Researcher: The target is a DUF4142 domain-containing protein from Sphingomonadaceae.

Target sequence: MTRTFLLFVSLLGGCAPEARNITLSEIDLSDMQTVRTIRDQLGPQDGAAFVNYVVKHHVKSASYCGQPLLNTEGEAPDTVGEAIDLTARRDALERQVVVGMRAPIHSRELAKEKWDGLIRSRDIMIDAQARLRSEFGDGAKLRPEWMSLETRMAEINRKLVAMKPTVFGSDI

Starting binder sequence: SDWEKLSNEELIEEGDKVMQEMIDKGFNSPTAQVYLASLSEFREQLADAIRNGASEAYKEGIRARIIFTMKLMIQEMND

In silico complex, binder last:
Amino acid sequence: MTRTFLLFVSLLGGCAPEARNITLSEIDLSDMQTVRTIRDQLGPQDGAAFVNYVVKHHVKSASYCGQPLLNTEGEAPDTVGEAIDLTARRDALERQVVVGMRAPIHSRELAKEKWDGLIRSRDIMIDAQARLRSEFGDGAKLRPEWMSLETRMAEINRKLVAMKPTVFGSDI
Amino acid sequence: SDWEKLSNEELIEEGDKVMQEMIDKGFNSPTAQVYLASLSEFREQLADAIRNGASEAYKEGIRARIIFTMKLMIQEMND
């Protein structure tokens, strides 16, 4: 048993907390067999959490420019367990970004792309209101289309305010 | 299959086929649920990126996540 635990990477069953202690720099998470092996050593719940980390945060390409997963010291996770815990924390924070809450979005690049999309949508709605004014003059605001545009723009403006610190950082 | 050669729209469709196959085969483990949820999220991110005119580098990052997740899903379904 003791010597078997020293070689537990090759064992089935008897999940050991030591799988969470596996050092990430010593393994190749781009190798699907390595991912499967570690998942199985962790058991069903931690194994699922581990693959969540791999698909969300480990997969990179030469053209990828997303934000790294960092601990409170500003460093990448050292172990499987730390990677799992940081991923769960980020997922929980992202679920809390609903209305008016200050929280990071997946990455600054993702946040900027979403911001630009919201600006374009608002500009389209401003143009739609201008067309209503051109067609109906002072009666444009009485059109039901006008109120619908106002409501949608208010929602967009709330989203822009909520995400502004994430997109532009603390120096805005 | 050569998923890396698919267009963004074709890759979204292929991801939907892989998700449907996993559902149809009755895979319901915690791992399968993570794959289904993650791939669904990544396809929405790619669709949004296309619609909003996101950079090619940003879309390529999403593509890489989709492709790797699909490979893990096929591995799960094949044991």

Modeller: All the structures and outcomes here are computed predictions about the binding interface, not measurements.

Researcher: Would ordering aspartate in place of Glu41 give me a better binder than I have now?

Modeller: No, the prediction is an equivalent binder. Glu41, in the binder's second helix, only grazes the target's Lys56, and the shorter aspartate makes no steady contact. There seems little to lose here, and the starting design stays.

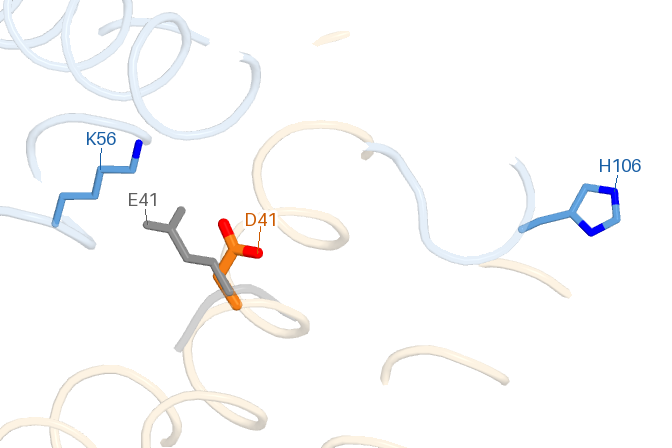
Aspartate in place of Glu41 near the target's Lys56 and His106, with the old side chain gray, the new one orange and target residues blue. Throughout, dashed lines are the polar contacts of just the one model drawn; only those that persist from model to model count as bonds in the text.

Researcher: How should a mutant with tyrosine in place of Leu72 rank against the starting design?

Modeller: Below it in predicted binding. Leu72, in the third helix, packs against the target's Met32 and Val35. Tyrosine keeps that packing and hydrogen-bonds to the backbone of target Leu29, but the pose shifts. Despite gaining contacts elsewhere, the binder loses Phe68's hold on target Ser30 and Met32, so the larger ring may be displacing a useful neighbour. Leucine stays.

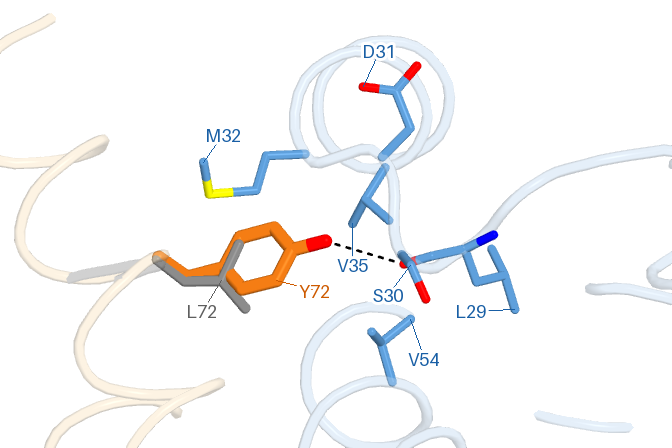
Tyrosine in place of Leu72 near target Leu29, Met32 and Val35, with the old binder laid onto the new pose.

Researcher: Up, down or flat: how does arginine in place of Ser38 affect binding?

Modeller: Up, by prediction. Ser38, in the second helix, hardly reaches the target's Asn52, Val55 and Lys56. Arginine hydrogen-bonds to Asn52 and packs along the other two, which apparently outweighs having its positive charge near Lys56. The pose adjusts, and binder Asp79 gains a salt bridge to target Arg39. This becomes the best design so far.

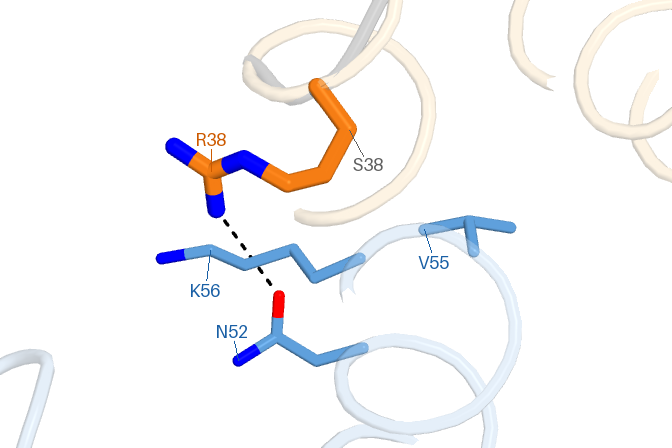
Arginine in place of Ser38 beside target Asn52, Val55 and Lys56, with the old binder laid onto the new pose.

Researcher: Would adding isoleucine in place of Tyr58 give me a better binder?

Modeller: No, an equivalent one is expected. In the Arg38 design, this third-helix tyrosine rests against the target's Tyr64, which isoleucine only brushes. That ring contact appears dispensable, and the substitution is not kept.

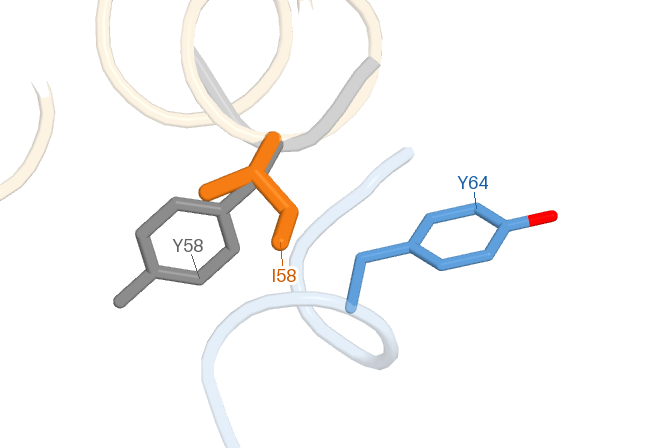
Isoleucine in place of Tyr58 near target Tyr64, with the old binder laid onto the new pose.

Researcher: Where should I rank a mutant with threonine in place of Glu60 and arginines in place of Glu76 and Asp79?

Modeller: Far below the best design so far in predicted binding. Glu60, in the third helix, loses only a glancing contact with target Ser61. Glu76, further along that helix, forms a salt bridge with target Arg39, and the terminal Asp79 pairs with both Arg36 and Arg39. Those bridges vanish, and binder Arg76 now sits near a like charge. Repulsion is a plausible cause, though no substitution can be blamed alone. None is kept.

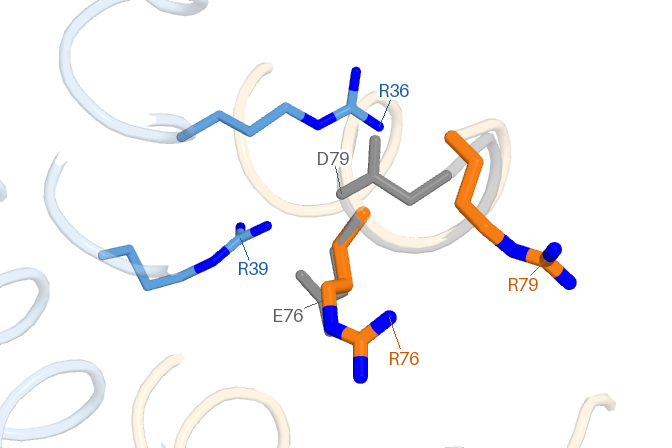
Arginines in place of Glu76 and Asp79 near target Arg36 and Arg39, with the old binder laid onto the new pose.

Researcher: Does aspartate in place of Ser29 send binding up, down or nowhere?

Modeller: The prediction is flat. Neither side chain makes steady target contact from this binder loop. The pose moves and binder Asp79 loses its bridge to target Arg39, seemingly at little cost. Serine stays.

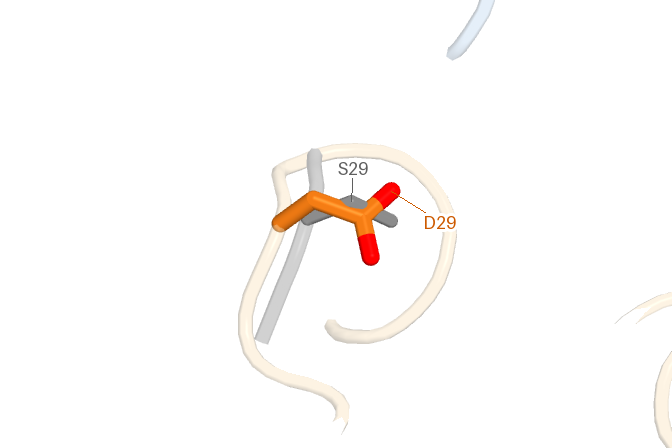
Aspartate in place of Ser29, with the old binder laid onto the new pose and no target residue close enough to draw.

Researcher: Would I get a better binder by ordering methionine in place of Thr31?

Modeller: No, a far worse one is predicted. Thr31, early in the second helix, packs against target Arg39. Methionine also reaches Gly47, Ala48 and Val51, and hydrogen bonds appear elsewhere. But in the shifted pose, binder Val34 loses target Val51, Phe68 loses Ser30, and Leu72 loses Val35. The longer side chain may wedge the surfaces apart, so threonine stays.

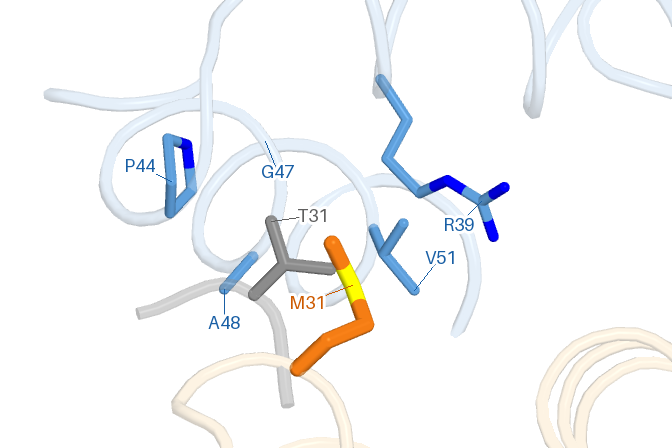
Methionine in place of Thr31 among target Arg39, Pro44, Gly47, Ala48 and Val51.

Researcher: How does tryptophan in place of Tyr35 rank against the best design so far?

Modeller: Below it in modelled binding. Both rings pack from the second helix against target Val51. The pose shifts, separating binder Asp79 from target Arg39, but the Asp29 mutant loses that bridge without penalty. Extra bulk may be the trouble, though the contacts do not settle it. Tryptophan is not kept.

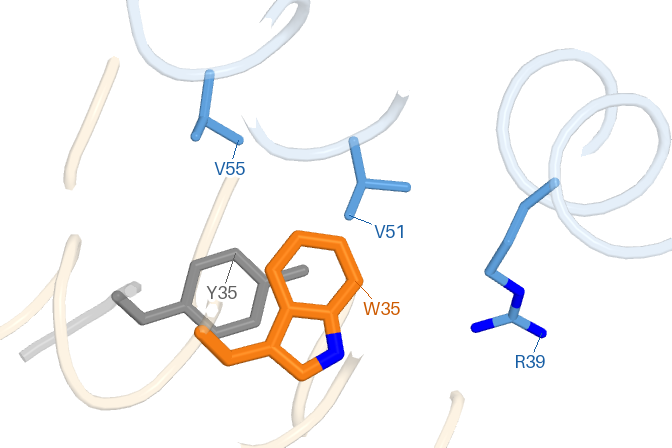
Tryptophan in place of Tyr35 near target Arg39, Val51 and Val55.

Researcher: Up, down or flat for leucine in place of Asp79?

Modeller: Flat, as computed. The binder's last residue gives up its salt bridges to target Arg36 and Arg39 and packs against Arg36 instead. An arginine's hydrocarbon stem can support such packing, which may compensate. Aspartate stays, but its charge looks optional.

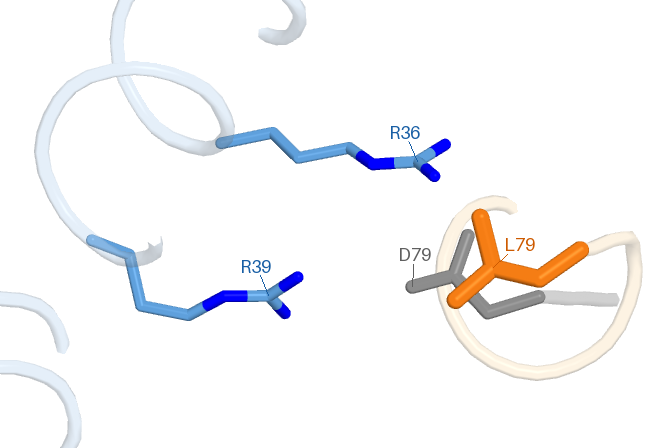
Leucine in place of Asp79 near target Arg36 and Arg39.

Researcher: Would ordering phenylalanine in place of Val34 improve my binder?

Modeller: No, it is predicted to be far worse. Val34, in the second helix, nestles against target Ala48, Val51 and Asn52. With phenylalanine, the binder cannot be placed with confidence, so its new contacts are unknown. The ring is probably too large for a spot so close to the target's helix. Valine stays.

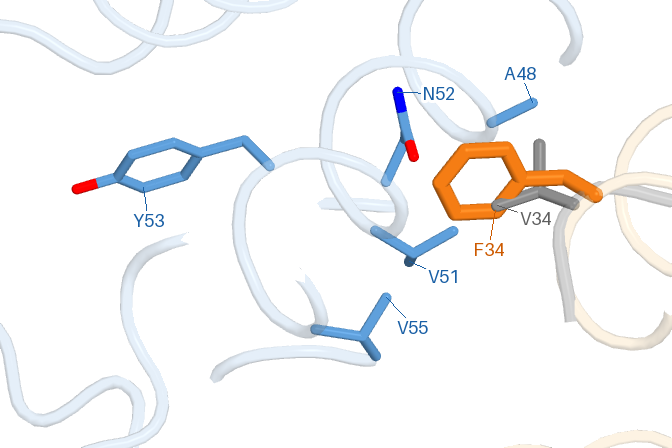
Phenylalanine in place of Val34 near target Ala48, Val51 and Asn52, with the mutant laid onto the earlier design's pose.

Researcher: How should I rank a mutant with aspartate in place of Ser40, leucine in place of Tyr58 and lysine in place of Phe68?

Modeller: Far below the best design so far in predicted binding, with no reliable pose. Ser40, in the second helix, has no steady target contact, and Tyr58 has already proved replaceable by isoleucine. Phe68, in the third helix, lies against target Ser30, Met32, Val54 and Val59. Putting a charge into that largely hydrophobic patch is the likeliest problem, although it is not tested alone. All three are dropped.

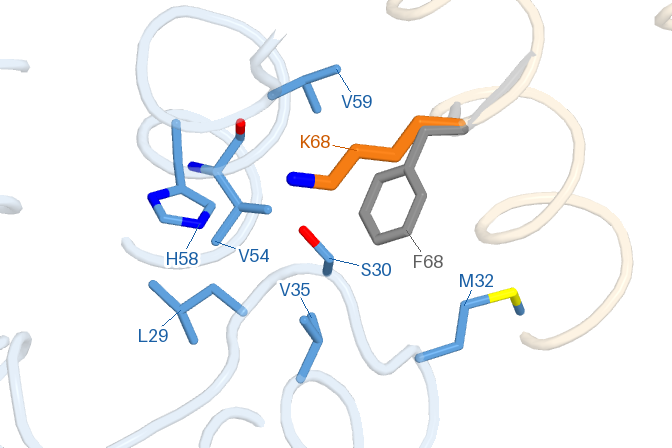
Lysine in place of Phe68 near target Ser30, Met32, Val54 and Val59, with the mutant laid onto the earlier design's pose.

Researcher: Which way does binding move with asparagine in place of Arg51?

Modeller: It is expected to stay flat. Neither residue at this second-helix position steadily touches the target, so the lost charge probably has little bearing on the interface. Arginine stays.

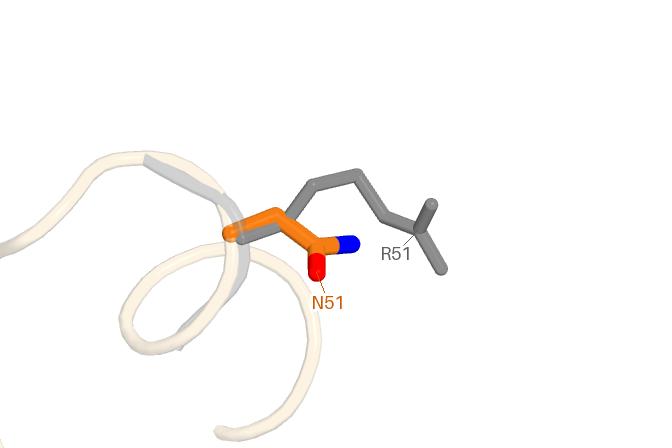
Asparagine in place of Arg51, with the old binder laid onto the new pose and no target residue close enough to draw.

Researcher: Would glycine in place of Asp48 give me a better binder?

Modeller: No, the prediction is an equivalent one. This second-helix position has no lasting target contact before or after. Glycine tends to weaken helices, but although the pose shifts, no clear penalty shows here. Aspartate stays.

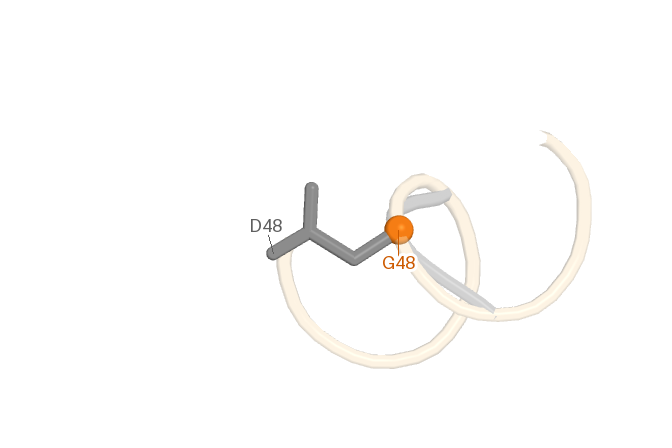
Glycine in place of Asp48, with the old binder laid onto the new pose and no target residue close enough to draw.

Researcher: Where does aspartate in place of Glu76 rank against the best design so far?

Modeller: Above it in predicted binding. Glutamate pairs with target Arg39, whereas aspartate bridges both Arg36 and Arg39, so the shorter side chain seems to position the same charge better. As the pose shifts, binder Tyr35 hydrogen-bonds to target Arg39, Pro30 meets Gln45, and Leu72 trades Val35 for Arg36. Binder Val34 loses target Val51, and Lys71 loses Met32. The best design so far now carries Arg38 and Asp76.

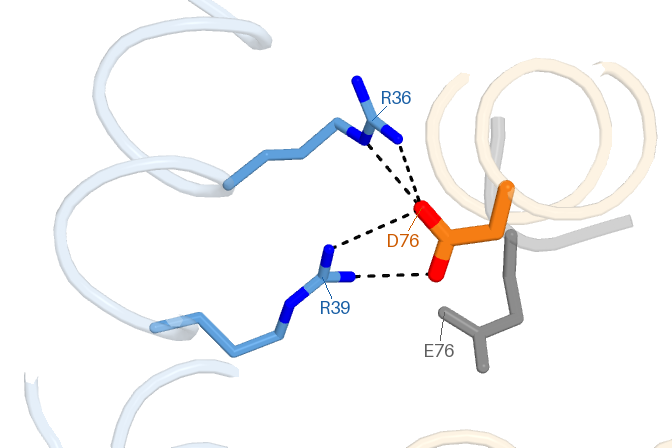
Aspartate in place of Glu76 beside target Arg36 and Arg39.

Researcher: Up, down or flat with aspartate in place of the binder's Gln45?

Modeller: Flat is the prediction. Neither side chain holds a contact with the target from this part of the second helix, so the added charge presumably finds no partner. Glutamine stays.

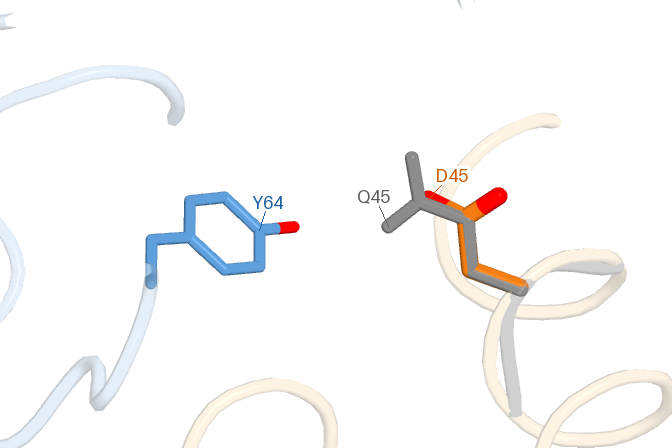
Aspartate in place of Gln45 with target Tyr64 drawn, and the old binder laid onto the new pose.

Researcher: Would ordering histidine in place of Val34, valine in place of Arg65 and glutamine in place of Asp76 give me a better binder?

Modeller: No, a far worse one is expected, and its pose is too uncertain to read. Beforehand, Val34 packs against target Ala48 and Asn52, Arg65 in the third helix lies against Val59 and Tyr64, and Asp76 bridges Arg36 and Arg39. The mutant puts a ring where phenylalanine fares poorly, shortens a long side chain and removes a paired charge. Any of these could contribute, and none is kept.

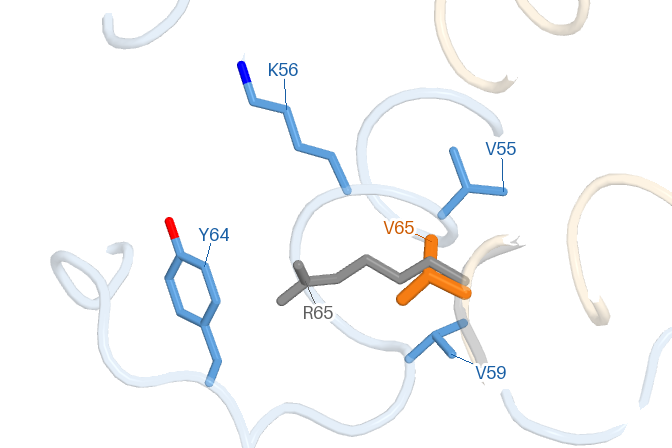
Valine in place of Arg65 near target Lys56, Val59 and Tyr64, with the mutant laid onto the earlier design's pose.

Researcher: How should a mutant with leucine in place of Tyr35, tyrosine in place of Phe68 and methionine in place of Gln75 be ranked?

Modeller: Above the best design so far in predicted binding. Leu35 keeps the packing on target Val51 but gives up tyrosine's hydrogen bond to Arg39. Tyr68 retains target Met32, Val54 and Val59, trades Ser30 for Val55, and hydrogen-bonds to the Leu29 backbone. Met75, in the third helix, packs against target Met32 and Arg36 as glutamine does, but with a less polar side chain. Binder Lys71 regains target Met32, while Pro30 leaves Gln45. Better hydrophobic fit and the backbone bond may both help, but the credit cannot be divided. All three are kept.

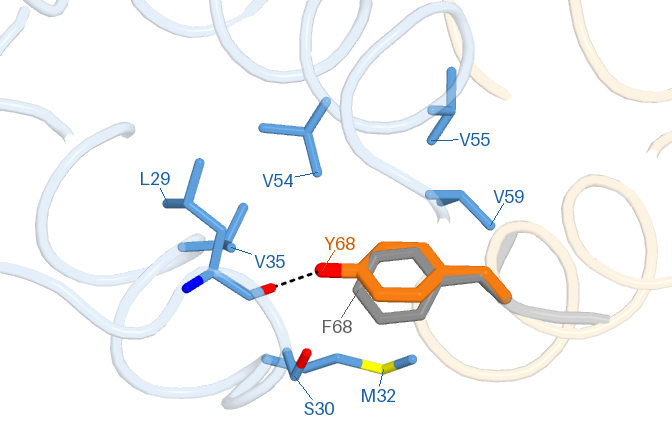
Tyrosine in place of Phe68 among target Leu29, Met32, Val54, Val55 and Val59, with the old binder laid onto the new pose.

Researcher: Which design is best overall?

Modeller: That last mutant, which differs from the start by Leu35, Arg38, Tyr68, Met75 and Asp76. It is predicted to bind far better than the starting design, with a confidently modelled interface.

Final binder sequence: SDWEKLSNEELIEEGDKVMQEMIDKGFNSPTAQVLLARLSEFREQLADAIRNGASEAYKEGIRARIIYTMKLMIMDMND

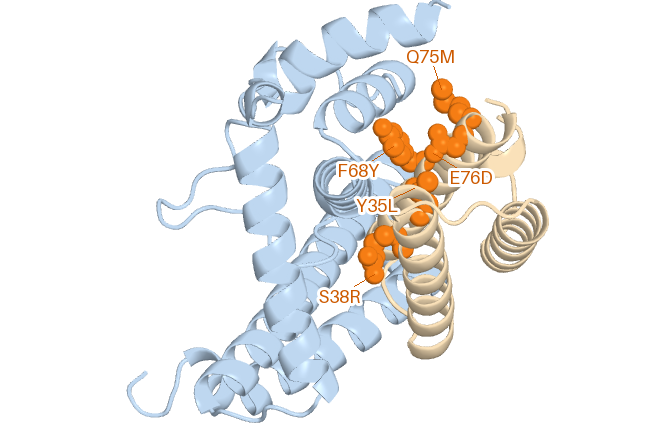
The whole final complex, with the target pale blue, the binder pale orange and the side chains that differ from the start as orange spheres.

Researcher: What does this target want from a binder?

Modeller: The predictions favor two helices covering its hydrophobic patch, with polar contacts around the edges. On the binder's second helix, they favor compact residues at 31 and 34, a moderately sized hydrophobic residue at 35 against target Val51, and arginine at 38 reaching Asn52, Val55 and Lys56. Binder Phe42 also covers Val55 and Lys56, though it is never varied.

On the third helix, they favor an aromatic ring at 68 over target Met32, Val54 and Val59, with leucine at 72 and, in the final combination, methionine at 75 against Met32 and Arg36. Position 76 does best with aspartate facing target Arg36 and Arg39. Binder Arg65 hydrogen-bonds to the target's Lys56 backbone in the final design, but its worth is not isolated.

The predictions argue against extra bulk at binder positions 31, 34, 35 and 72, even when it adds contacts. Less directly, they warn against a charge at 68 or positive residues facing the target's arginine pair. The single substitutions at binder positions 29, 41, 45, 48, 51, 58 and 79 leave predicted binding about the same.